Interviewer: The target is bacterial 6,7-dimethyl-8-ribityllumazine synthase: MIETFEGDHNAKGLRFGVVVSRFNDFITSNLLTGALEGFKESGVEETDLKILKVPGAFEIPQAAKKLCSTESFDAIVCLGAVIRGDTPHFDYICAETSRGIGQVGLDFNIPVLFGVLTTENLEQAVARSGSGSSNKGREAALAAVEMATMYKKL

The starting nanobody, numbered sequentially, is: QVQLQESGGGLVQPGGSLRLSCAASGRTDGILYMSWFRQAPGKEREFVATAKVSDGSTFYADSVQGRFTVSRDNAKNTVYLQMNSLKPEDTAVYYCAITKEDTLGVVWIYWGQGTQVTVSS

Co-folded model of the target and the binder:
């Protein structure tokens, strides 16, 4: 039998960090609400959560690194929203945000989950930040729980 | 900052028509899209229609295609929503929204305050 480790949905006693950008606040506050609901559903206590708010998506990787450097967390969730405009700005911000978030997780050996919307338009961002299972912030929090609980079994 | 002023909401019978307008004022440079969203009680805000500023192209949600028309007055930075053949399920607060690119290429979202549309017999 192949030794197999899977996460679960019981995160009681685990600590999570959240980095959320303020830019596009209507969207990102909804993502944060969804993430907090996902954590609550998984048994995470409010005292085991820490939230850092940053100006924009570009600042997310450095804030995540700061969290990983200063405290012990079982996973980090990164939340933001970047919408395409007419210039290359979208591409550079999305590339660095994605690359940097991935690098923090690798460098610190802590799950760092990507909940940053990178959409072509406002319609897409609104659709992905509603209530329930369509909320990408909620999905990121549930993935953080799954990763953190799996890591605890290793 | 850009400011949005919505008008034209009201009470109408099924099958009737309304025309909404939204005027953008203040810093209006860099507007990419002028859009309409709506939110019925207890439901999520949803897309209705949009007009692309650069070429005038328009896009509609399936639920309003053929009944609603979005248009713009380029000179006045005003977007309109002509709503025909209204149904009770069109009852909602209608929001004007714009996406605007600043000189650094950052895309900002601005929302109006909303205007109530009620369709009932």

Designer: All structures and binding changes here are computer predictions, not laboratory measurements.

Interviewer: Would Val107→Leu with Ile109→Met, in the binder's CDR3, hurt binding?

Designer: Yes, it's predicted to hurt badly. Leu107 keeps the target's Ile83 and adds Phe23, but Met109 trades the target's Asn24, Ile83 and Leu122 for Phe26 alone. The pose shifts, pulling the binder's framework Phe37 off Leu122 and Glu123. The starting design remains the incumbent.

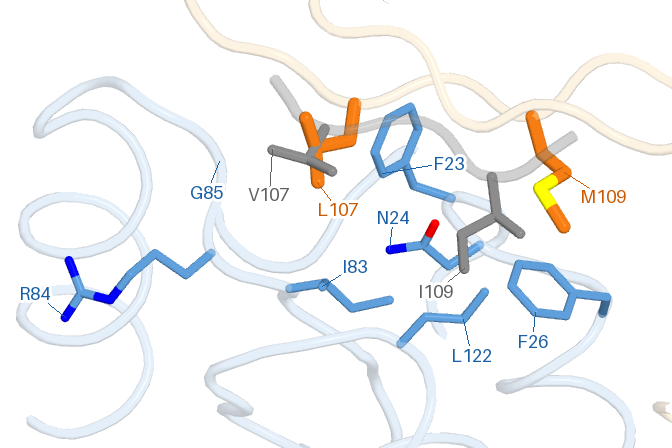
Val107→Leu and Ile109→Met near target Phe23, Asn24, Phe26, Ile83 and Leu122, with old side chains gray, new ones orange and target residues blue. The close-ups each come from a single predicted structure, whose polar contacts are dashed; some don't hold up in repeat predictions, and the text doesn't count them.

Interviewer: Can Met34→Asp in CDR1 with Val106→Trp in CDR3 out-bind the incumbent?

Designer: Yes, in the prediction it can, and both changes carry forward. Valine touches the target's Phe23 and His89. Tryptophan keeps both, reaches Ile93 and hydrogen-bonds to His89, while the binder's Val107 gains a backbone hydrogen bond to Asn24. A broad ring with an NH donor plausibly suits this partly greasy, partly polar patch. Position 34 has no steady contact either way, though it could still contribute.

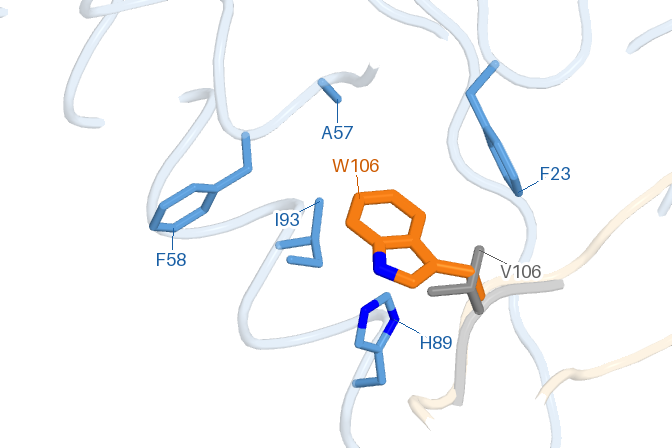
Val106→Trp beside target Phe23, Ala57, Phe58, His89 and Ile93.

Interviewer: Sort Thr99→Ile with Trp106→Tyr, both in CDR3: stronger binder, weaker binder or no change?

Designer: A much weaker predicted binder. Ile99 rests against the target's Leu122, which threonine only grazes, but the smaller ring at 106 loses Ile93 and the His89 hydrogen bond. The binder also shifts, and its Phe37 leaves Leu122, Glu123 and Val126.

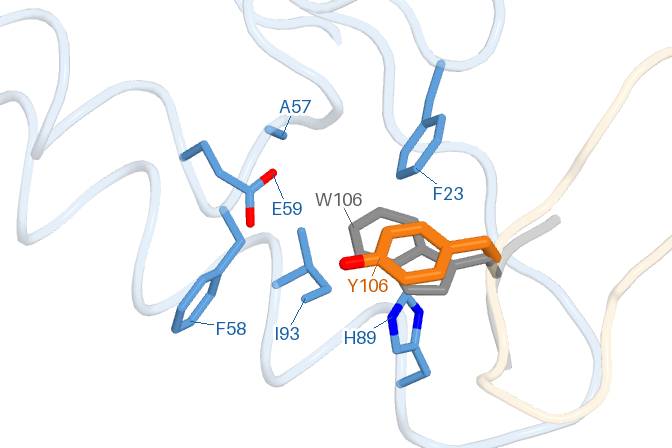
Trp106→Tyr beside target Phe23, Phe58, His89 and Ile93.

Interviewer: Would Ile31→Val in CDR1 with Ser57→Glu in CDR2 weaken the binder's hold?

Designer: No, it's actually expected to help, so this candidate becomes the incumbent. Neither position touches the target consistently before or after, and the contacts don't explain the gain.

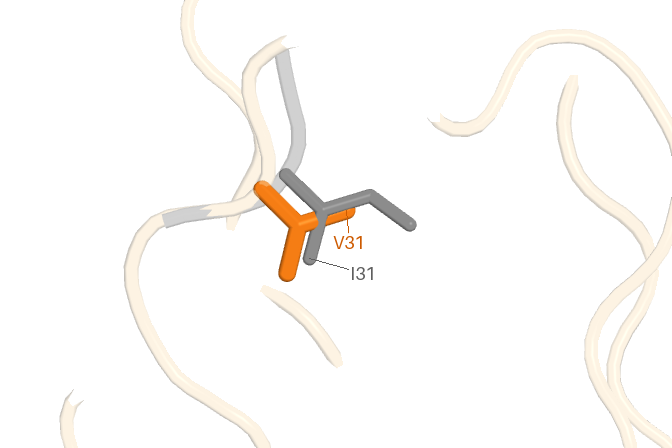
Ile31→Val, with no target residue close enough to draw.

Interviewer: Can Ala97→Tyr with Gly105→Val, both in CDR3, beat that incumbent?

Designer: No, it's predicted to fall far short. In the incumbent, Ala97 skims the target's Leu122 and Gly105's backbone hydrogen-bonds to His89. Extra bulk at either spot may not fit, but the candidate has no reliable pose to inspect.

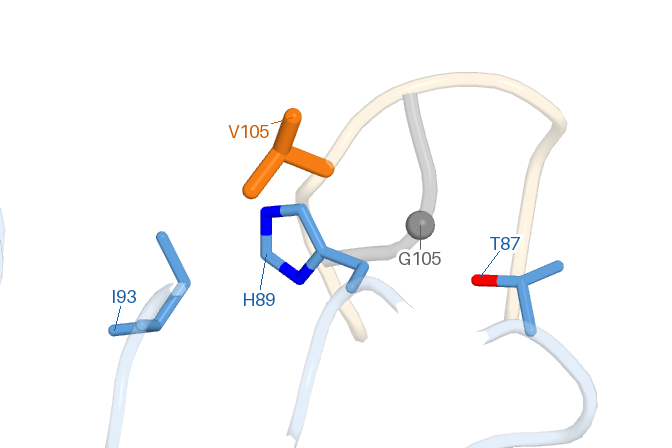
Gly105→Val laid onto the earlier design's pose, near target Thr87, His89 and Ile93.

Interviewer: Where does Gly105→Arg with Trp106→Val land: stronger, weaker or unchanged?

Designer: Far weaker, by prediction. Arg105 keeps the backbone bond and leans on the target's Thr87 and His89, but Val106 retains only Phe23. The binder's Glu101 also loses its packing with Asp86 and its hydrogen bond to Thr87's backbone, perhaps crowded by the arginine.

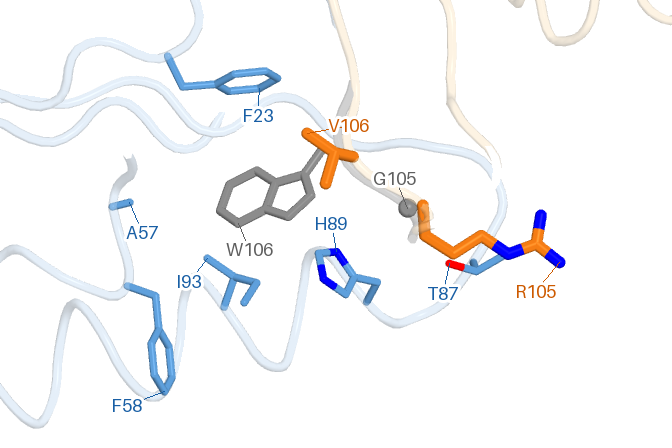
Gly105→Arg and Trp106→Val near target Phe23, Thr87, His89 and Ile93.

Interviewer: Would reverting Glu57→Ser, together with Trp106→Glu, hurt binding?

Designer: Yes, severely, the prediction says. Position 57 still makes no steady contact. Glu106 touches and hydrogen-bonds to the target's His89 but gives up Phe23 and Ile93, and Val107's bond to Asn24 disappears. I infer that a polar link can't replace the ring's nonpolar surface, though the reversion may cost something too.

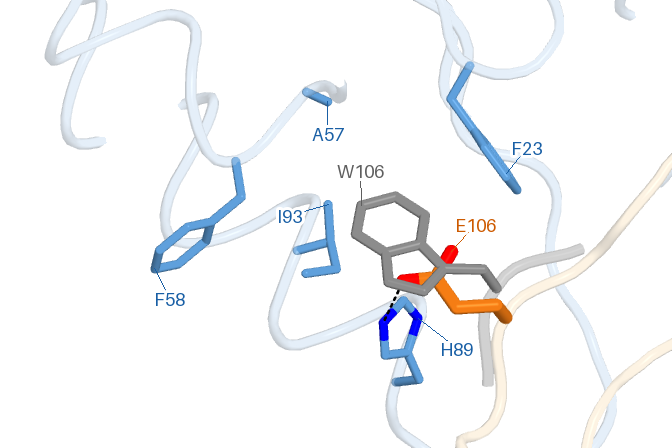
Trp106→Glu beside target Phe23, His89 and Ile93.

Interviewer: Can a candidate with Glu101→Tyr and Trp106→His, both in CDR3, outdo the incumbent?

Designer: No, its predicted binding is far poorer, and no dependable pose emerges. The incumbent's Glu101 lies against the target's Gly85 and Asp86, hydrogen-bonding to the backbone of Asp86 and Thr87 and to Thr87's side chain. Tyrosine probably can't reproduce that network, and histidine offers much less surface than tryptophan.

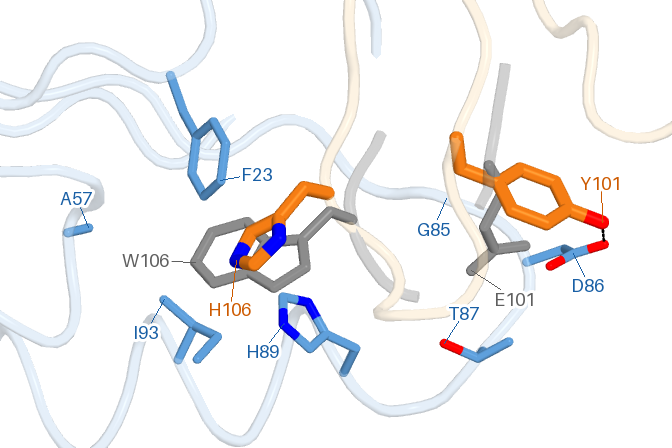
Glu101→Tyr and Trp106→His near target Phe23, Gly85, Asp86, Thr87, His89 and Ile93.

Interviewer: Which bin takes Leu32→Gly in CDR1 with Ile109→Glu: stronger, weaker or no change?

Designer: Much weaker, as modelled. Leu32 only brushes the target's loop from Arg84 to Asp86, whereas Ile109 nestles against Asn24, Ile83 and Leu122, with a backbone bond to Asn24. Neither replacement holds a contact, and the binder docks differently. Burying a charge among those greasy side chains is probably costly.

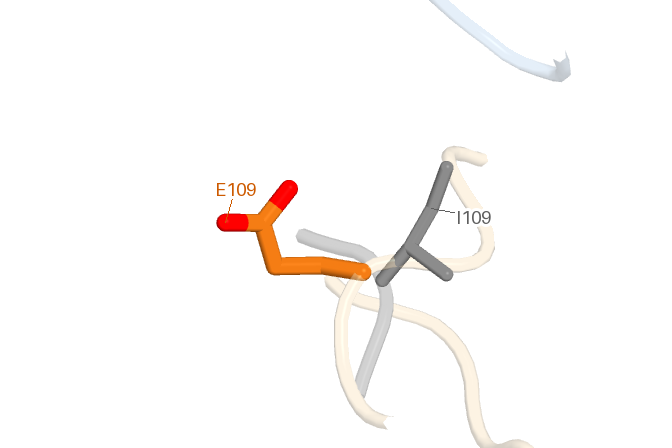
Ile109→Glu, with the old binder laid onto the new pose and no target residue close enough to draw.

Interviewer: Would Tyr33→His in CDR1 with Thr103→Asp in CDR3 harm binding?

Designer: No, the prediction is that it helps, and the incumbent takes on both changes. Neither position has a lasting target contact in either form, so the contacts offer no explanation.

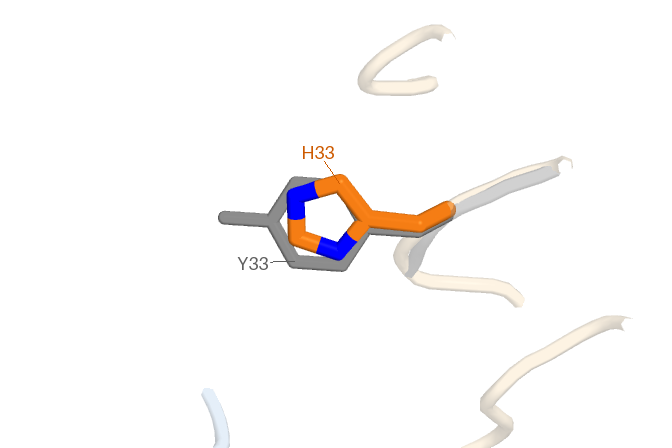
Tyr33→His, with no target residue near enough to show.

Interviewer: Can Leu104→His with Gly105→His, in CDR3, bind more tightly than the incumbent?

Designer: No, it's expected to fall short. Position 104 just grazes the target's His89 either way. His105 keeps the backbone bond and adds packing against Thr87 and His89, but the binder's Glu101 loses its hydrogen bonds to Thr87. As with arginine, a side chain at 105 seems to compete with Glu101 for room.

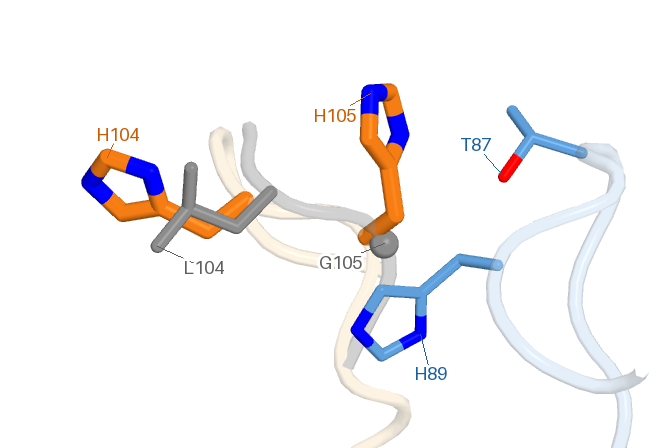
Leu104→His and Gly105→His beside target Thr87 and His89.

Interviewer: Sort Thr50→Asn in CDR2 with Ile109→Met: stronger, weaker or the same?

Designer: Predicted weaker. Asn50 loses threonine's faint touch on the target's Glu123, and the binder's Thr99 comes off Leu122. This time Met109 keeps all of isoleucine's partners: Asn24, Ile27, Ile83 and Leu122. Branched isoleucine may fit more snugly than flexible methionine, but the contacts don't settle it.

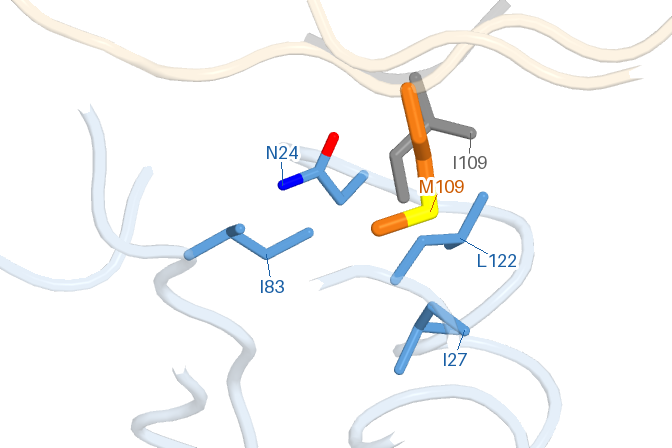
Ile109→Met among target Asn24, Ile27, Ile83 and Leu122.

Interviewer: Would Thr50→Phe with Thr99→Arg hurt how the binder sticks?

Designer: Yes, a large loss is predicted. Phe50 now presses on the target's Leu122 and Glu123, while Arg99 leaves Leu122 for Ile83 and a hydrogen bond to Arg84's backbone. The binder's framework gives ground: Phe37 loses Glu123, and Glu44 loses Gly130 and its bond to Ser131's backbone. The larger side chains may wedge that face away.

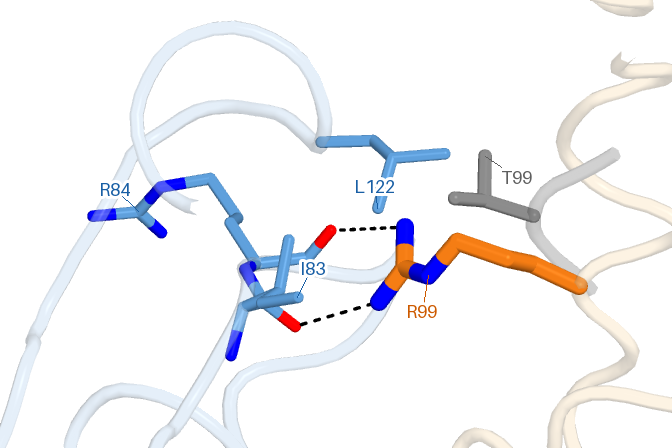
Thr99→Arg near target Ile83, Arg84 and Leu122.

Interviewer: Can Leu104→Arg with Trp106→Val overtake the incumbent?

Designer: No, it trails far behind in predicted binding. Arg104, like leucine, hardly reaches the target's His89. Val106 keeps Phe23 and His89 but loses Ile93 and the hydrogen bond, which probably outweighs Glu101's added packing on Thr87.

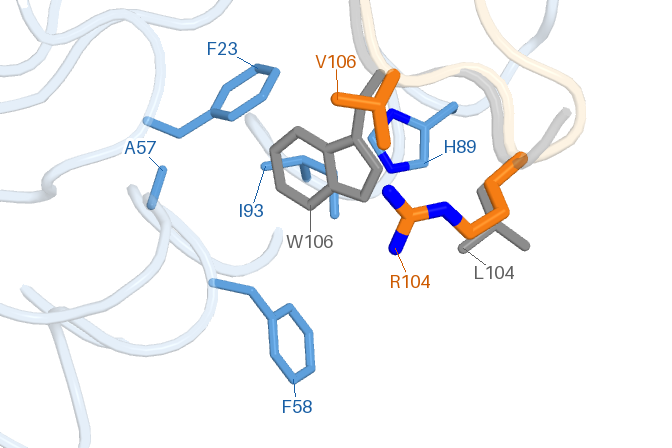
Leu104→Arg and Trp106→Val near target Phe23, His89 and Ile93.

Interviewer: And Ser35→Leu in CDR1 with Glu101→Lys: stronger, weaker or no change?

Designer: Much weaker in the prediction, with no trustworthy pose. Lysine might look attractive, since Glu101 sits near the target's like-charged Asp86, but it can't accept hydrogen bonds from that loop's backbone. Ser35 has no steady target contact, though leucine there could disturb the binder itself.

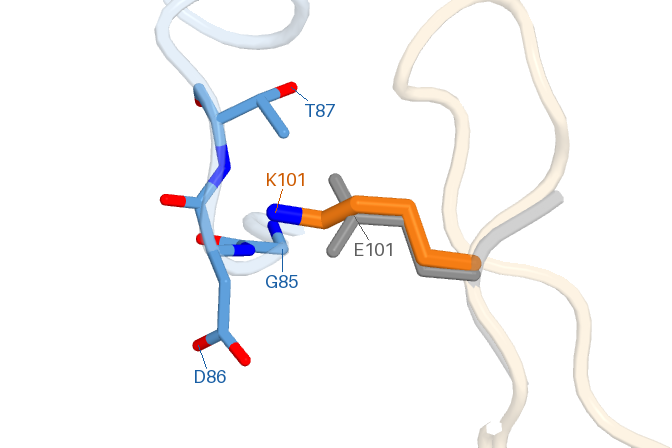
Glu101→Lys laid onto the earlier design's pose, near target Gly85, Asp86 and Thr87.

Interviewer: Which design comes out best overall?

Designer: The one carrying Ile31→Val, Tyr33→His, Met34→Asp, Ser57→Glu, Thr103→Asp and Val106→Trp. It has a confidently modelled interface and is predicted to bind far better than the start.

Its sequence is: QVQLQESGGGLVQPGGSLRLSCAASGRTDGVLHDSWFRQAPGKEREFVATAKVSDGETFYADSVQGRFTVSRDNAKNTVYLQMNSLKPEDTAVYYCAITKEDDLGWVWIYWGQGTQVTVSS

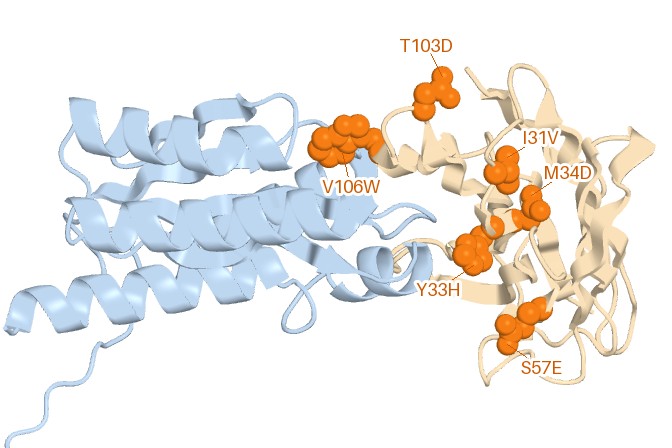
The whole final complex, with the target pale blue, the binder pale orange and side chains that differ from the start as orange spheres.

Interviewer: What does this target want from a binder?

Designer: The predictions favor a CDR3 that combines nonpolar packing with well-placed hydrogen bonds. Tryptophan at 106 covers the target's Phe23, His89 and Ile93, beside the binder's Trp108 on Phe23. Val107 and Ile109 supply branched, greasy side chains against Ile83 and backbone bonds to Asn24. Glu101 holds the target's Gly85 to Thr87 loop despite the nearby negative charge, with glycine at 105 apparently leaving it room.

They also favor an undisturbed framework face: the binder's Phe37, Phe47 and Trp111 on the helix bearing Leu122, Glu123 and Val126, Arg45 on Phe26, and Glu44 bonded to Ser131.

They argue against smaller residues at 106, methionine or a negative charge at 109, replacing Glu101, and added bulk at 50, 97, 99 or 105, even when it brings new contacts. Every change came paired with another, so these single-position lessons remain inferences.